# A minibinder against a Shewanella STAS domain

The target was a STAS domain-containing protein from Shewanella, and the sequence used may represent just one domain of it. Its site was a largely helical surface of aliphatic and aromatic side chains, interspersed with polar ones.

Target sequence: MTDQTIKLDSELTIRNIQPIFARLSELLTHDKLLHIDVSQLSRVDTAGAQLLYLFSQTCNARSLKVEWQGGQPELRSNLKSLGIVIPELQSDTQEKML

The starting minibinder, 84 residues long: SLEEEIREEFKYEIRIALEMAAEMGTDLKKVVLGLVKIHAKQKGLSVEKVKKMWKEVLKELIEEEKDPKLKEVYKKALKILEEN

Every structure and binding outcome described here was computed, and none was measured.

In the starting model, the binder's first helix laid Tyr12, Glu13 and Ile16 against target Ile14, Thr46 and Ile17, respectively. Binder Met20 and Met24 shared a hydrophobic patch around target Phe21, Leu51 and Leu54. Thr26, in the following binder loop, hydrogen-bonded to target Thr58, and the second helix brought Ile38 to target Ile84 and Gln42 to target Thr46 and Leu82. A script chose the binder mutations, always applying them to the best design so far, the current lead.

## The first helix and the adjoining loop

The first variant combined E13R, A17V and L35K, and it seemed from the prediction to bind less strongly than the starting design. Binder Glu13 had rested on target Thr46, while binder Ala17 and Leu35 both grazed target Gln50. The variant could not be placed reliably. Added positive charge or bulk may have suited this area poorly, but no single mutation could be blamed.

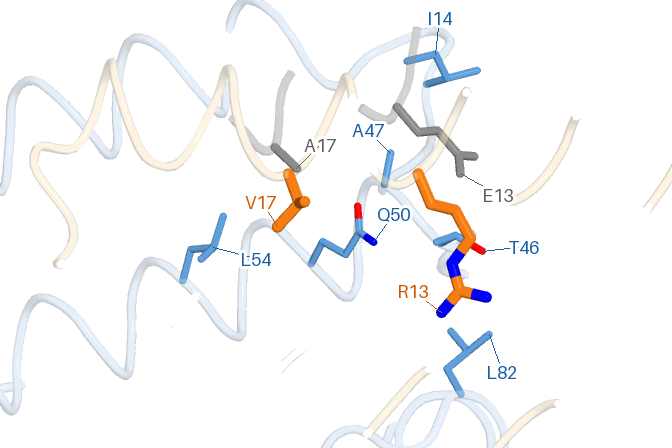
E13R and A17V near target Thr46, Ala47 and Gln50, with old side chains in gray, new ones in orange and target residues in blue. In every panel, a dashed line is a polar contact in that particular model; the text goes by what most predictions agree on, which may be fewer bonds.

Following A17M and G25A, the target was predicted to be bound about as well as by the current lead. The longer Met17 reached target Ala47 and Gln50, and binder Ala25 brushed target Arg62. Binder Met20, however, lost its packing against target Leu54, so gain and loss may have cancelled. Neither mutation was carried forward.

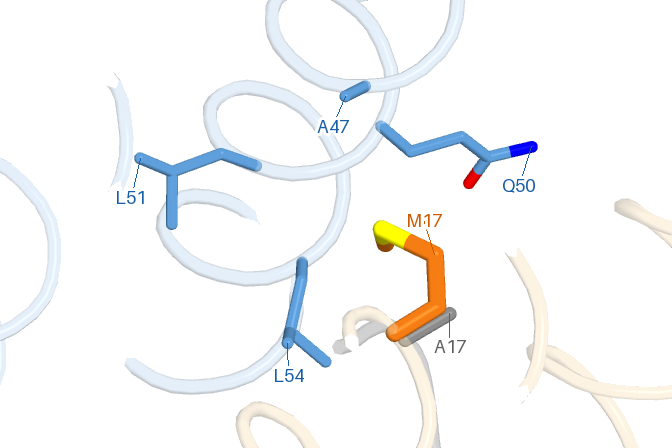
A17M beside target Ala47, Gln50, Leu51 and Leu54.

Binding was next computed for I16V with K55I, a pair that neither helped nor hurt appreciably. Binder Ile16 had packed against target Ile17, whereas the shorter valine only skimmed target Ile14. Position 55, on the binder's third helix, had no lasting target contact as either residue. The lighter packing appeared tolerable here, and the lead stayed unchanged.

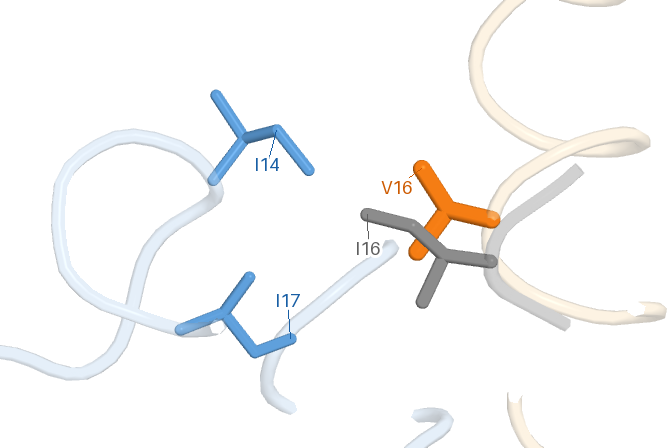
I16V with target Ile14 and Ile17.

I16V with T26D probably left the binder holding less tightly, according to the prediction. Binder Thr26 had offered both a hydrogen bond to target Thr58 and packing against target Leu54. Aspartate replaces threonine's hydroxyl and methyl with a charged group, and no dependable binding geometry emerged. The earlier tolerance of Val16 cast suspicion on Asp26 in this setting, without isolating it.

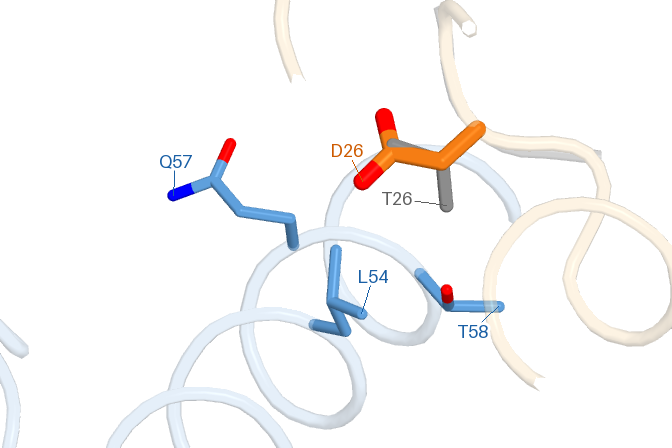
T26D near target Leu54, Gln57 and Thr58.

For A17Y, M24Q and Q42N, the short version was that worse binding was expected. Binder Met24 had nestled among target Phe21, Leu28, Leu51, Leu54 and Phe55, a poor environment for glutamine's polar amide. Tyrosine also added bulk at binder position 17, and asparagine shortened the side chain that had reached target Thr46. Any of these could have mattered, since the modelled complex was too uncertain to interpret.

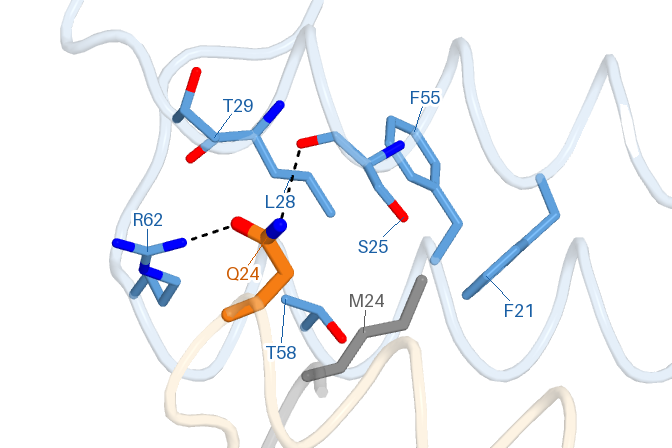
M24Q among target Phe21, Leu28, Phe55 and Thr58.

## Both helices around target Ile14, Gln50 and Leu82

Set against the current lead, Y12I, K41L and Q42S came out better in predicted binding. Binder Lys41 had only skirted target Ser81 and Gly83, but leucine packed against target Leu82, a natural hydrophobic pairing. The smaller Ile12 kept just a light touch on target Ile14, and Ser42 gave up glutamine's hydrogen bond to target Thr46 and most of its contact with Leu82.

Elsewhere, target Gln50 gained a backbone hydrogen bond from binder Glu13 and packing from binder Leu35. Trimming the larger side chains may have let the helices settle differently, although the credit belonged to the set. All three mutations were carried forward.

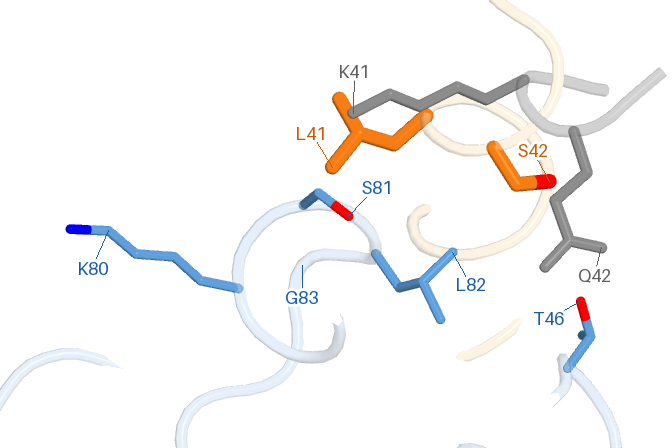
K41L and Q42S near target Thr46, Ser81, Leu82 and Gly83.

The variant with I12Y, T26D and S42Q appeared, in the calculation, to bind far less strongly than this new lead. It restored the larger side chains facing target Ile14 and Leu82 and removed the threonine that hydrogen-bonded to target Thr58. With no trustworthy placement of the binder, those effects could not be separated.

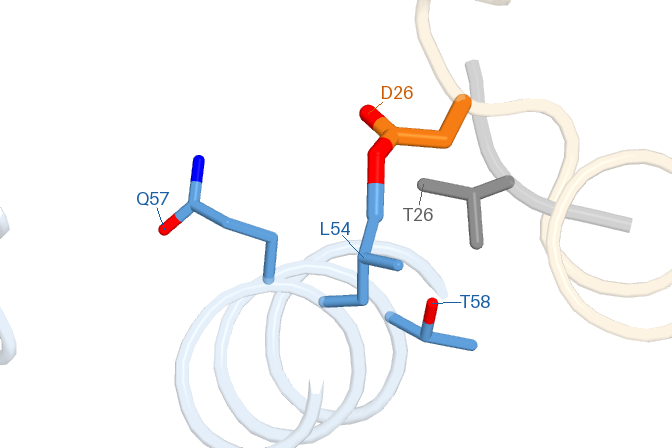
T26D alongside target Leu54, Gln57 and Thr58.

After I12Y, A17M and E23K, the target was expected to be bound worse than by the current lead. Locally the changes looked reasonable: Tyr12 lay against target Ile14, Met17 reached target Ala47 and Gln50, and Lys23 leaned on target Phe21 as glutamate had. But binder Met20 came away from target Leu51 and Leu54, and binder Glu13 lost its hydrogen bond to target Gln50. The new contacts may have come at the expense of more central packing.

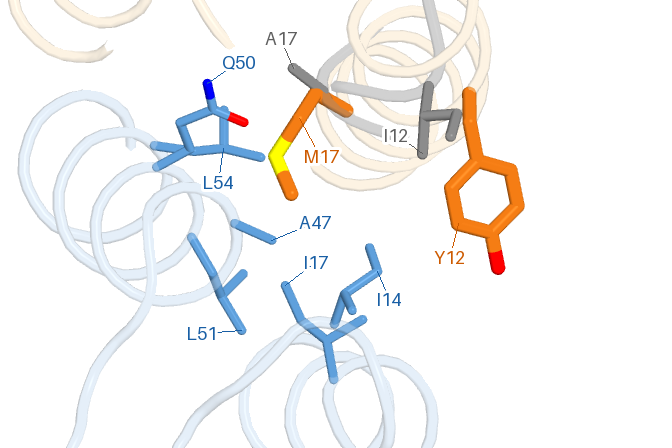
A17M and I12Y with target Ile14, Ala47, Gln50 and Leu54.

Evaluated together, I16V and S42Q hurt predicted binding. Valine preserved the lead's contact with target Ile14, and Gln42 hydrogen-bonded to target Thr46 and the backbone of target Leu82. Binder Met24 also gained target Leu51. Against that, binder Glu13 and His39 lost their hydrogen bonds to target Gln50, and binder Ile38 left target Tyr53. The longer glutamine may have satisfied its own partners while displacing its neighbours.

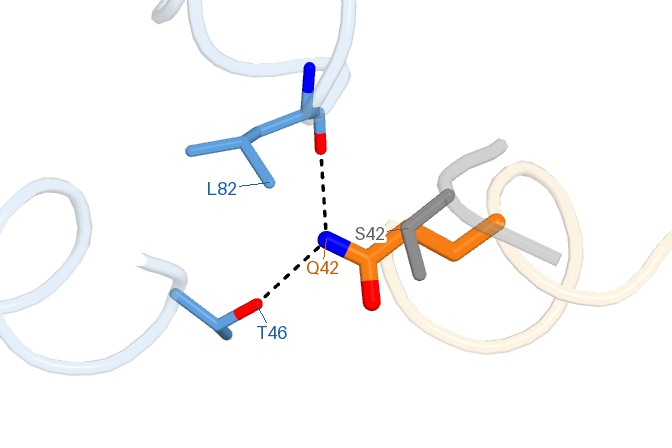
S42Q with target Thr46 and Leu82.

I16V paired with E19R probably loosened the binder's hold, as modelled. Val16 traded packing on target Ile14 for glancing contacts with target Ile17, Gln18 and Phe21. Arg19 lay against that same Phe21, where glutamate had lacked a steady partner. Binder Glu13 and Met24 also picked up target Ala47 and Thr58, respectively, so the contacts did not clearly explain the decline.

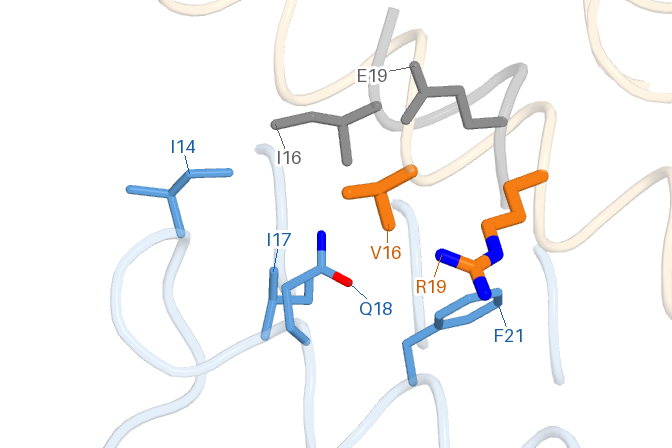
I16V and E19R near target Ile14, Ile17, Gln18 and Phe21.

In brief, the prediction for I12Y with S42Q was likely worse binding. Tyr12 regained target Ile14, Gln42 bonded to target Thr46, and binder Thr26 recovered target Leu54. Yet target Gln50 again lost its bonds to binder Glu13 and His39, and target Tyr53 lost binder Ile38. This variant was simply the starting design plus K41L, so the leucine alone could not account for the lead's advantage. At least one of the smaller residues apparently contributed.

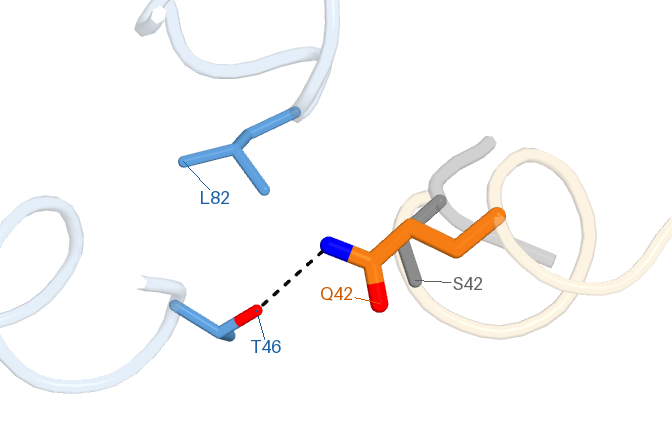
S42Q beside target Thr46 and Leu82.

## The loop and its flanking helices

Compared with the current lead, I12Y plus T26D was computed to bind far worse. Binder Ile12 had lightly touched target Ile14, and binder Thr26 had hydrogen-bonded to target Thr58. No credible arrangement emerged to show what replaced those contacts. Binder Ser42 was still present, so a large loss did not require glutamine there.

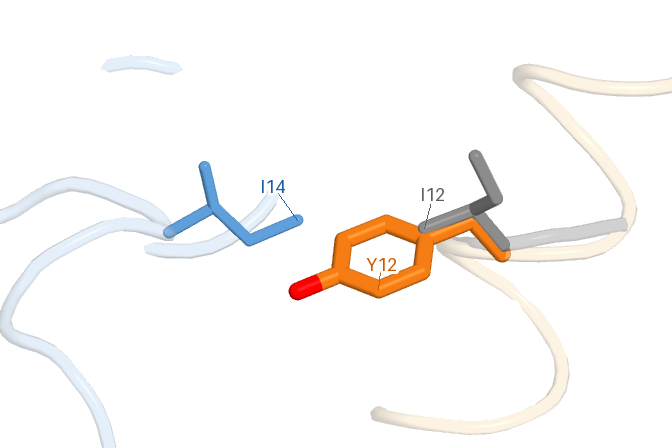
I12Y near target Ile14, with the variant superimposed on the earlier design's pose.

The E19R and G25A variant seemed, by prediction, to bind much less strongly than the current lead. Binder Glu19 had made no persistent contact, and binder Gly25 had scarcely reached target Arg62, yet the variant's position on the target became uncertain. The old contacts offered no explanation for so large a drop.

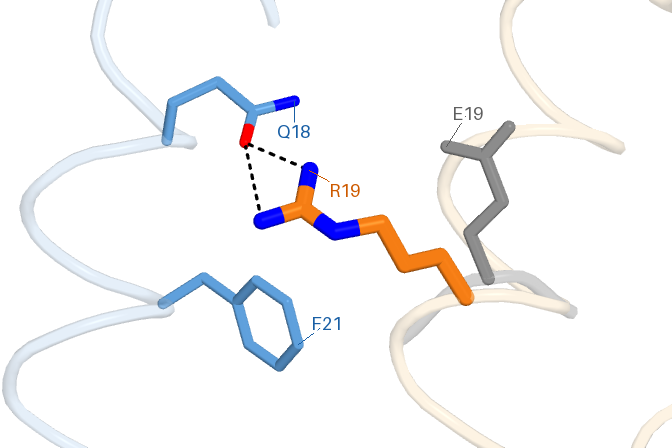
E19R beside target Gln18 and Phe21.

Following E13R, I16F and L35Y, the target was predicted to be bound far worse. In the lead, Glu13 had engaged target Thr46 and Gln50, Ile16 had met target Ile14, and Leu35 had rested on target Gln50 and Tyr53. A charge reversal and two aromatic rings could plausibly have disrupted this fit, but there was no reliable complex in which to check.

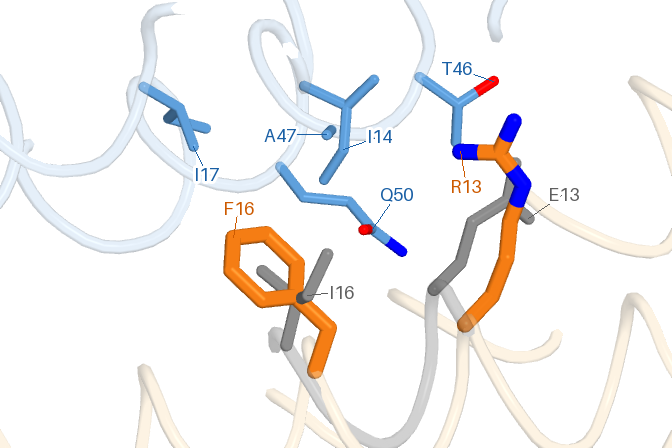
E13R and I16F near target Ile14, Ile17, Thr46 and Gln50.

Binding was modelled for M20D, L35T and I38L, which hurt it severely. Binder Met20 had sat against target Phe21, Leu51 and Leu54, where burying a carboxylate should be costly. The other mutations shortened or reshaped the side chains meeting target Tyr53. Asp20 was the obvious chemical suspect, though the variant found no convincing placement and the mutations were not separated.

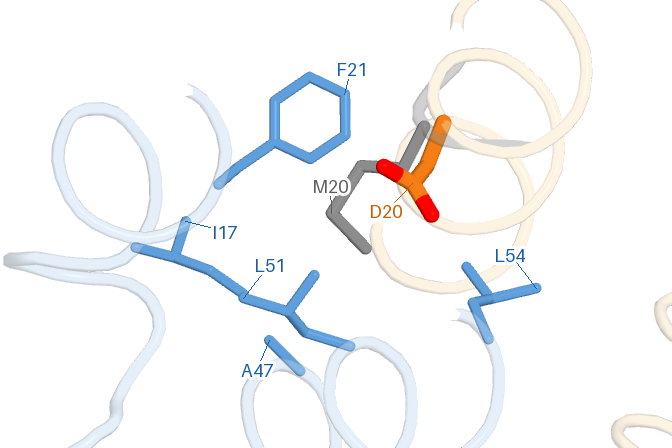
M20D among target Phe21, Leu51 and Leu54, with the variant superimposed on the earlier design's pose.

G25A with T26D probably left the binder holding far more tightly, according to the prediction. Asp26 exchanged threonine's hydrogen bond to target Thr58 for packing and a salt bridge with target Arg62. Ala25 lightly touched target Leu54 and Thr58, whereas glycine had brushed that arginine. Binder Met24 gained target Leu24, Ser25 and Leu51, although binder Met20 lost target Leu54 and binder Glu13 released target Thr46 and Gln50.

Neither mutation had improved a design when combined with other partners. Alanine restricts the backbone more than glycine does, so it may have shaped the loop to present the carboxylate to the arginine. Both mutations were kept.

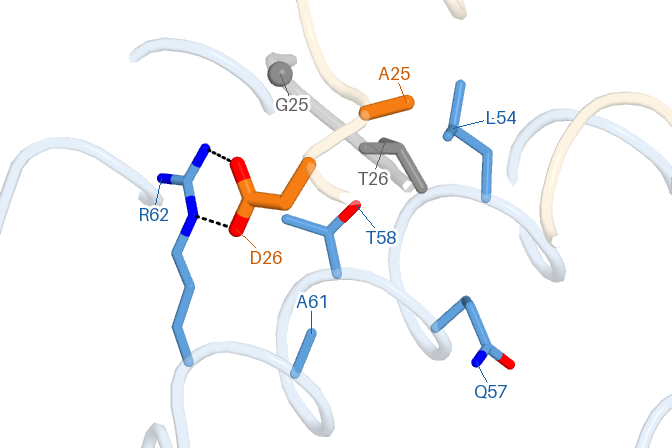
T26D and G25A with target Leu54, Thr58, Ala61 and Arg62.

## The interface as a whole

That last variant was the best overall. It carried Y12I, G25A, T26D, K41L and Q42S, and was predicted to bind far better than the start, with a confidently modelled interface.

Final sequence: SLEEEIREEFKIEIRIALEMAAEMADDLKKVVLGLVKIHALSKGLSVEKVKKMWKEVLKELIEEEKDPKLKEVYKKALKILEEN

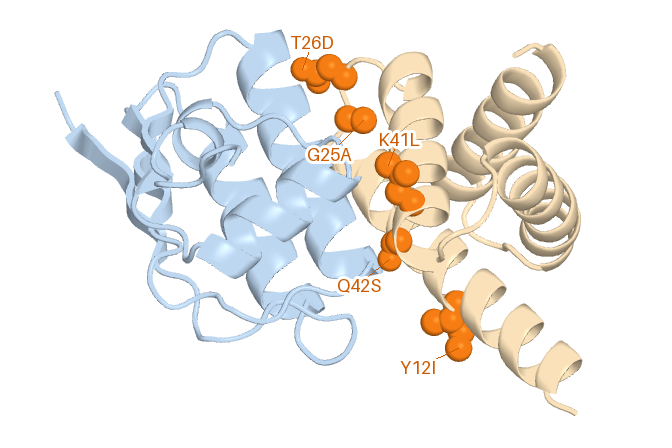
The whole final complex, with the target in pale blue, the binder in pale orange and side chains that differ from the start as orange spheres.

The predictions favored a hydrophobic centre, with flexible methionines at binder positions 20 and 24 covering the patch around target Phe21 and Leu51. Binder Ile16 on target Ile14 and binder Glu23 on target Phe21 flanked it. In the binder loop, they favored Ala25 and Asp26 as a pair, with the acid facing target Arg62.

Along the second helix, the preferred design used aliphatic side chains: Val31 on target Leu54, Leu35 and Ile38 on target Gln50 and Tyr53, and Leu41 on target Leu82. Binder Lys30 engaged target Tyr53 and Gln57, while binder His39 and Ser42 met target Thr46, the serine through a hydrogen bond. Isoleucine and serine at binder positions 12 and 42 were together preferred to tyrosine and glutamine.

The predictions argued against polar replacements for the central methionines, arginine at binder position 13 or 19, and substitutions for binder Leu35, though all were tested only alongside other mutations. They also discouraged adding bulk merely to gain a local contact, since several variants that did so lost packing or hydrogen bonds elsewhere in the interface.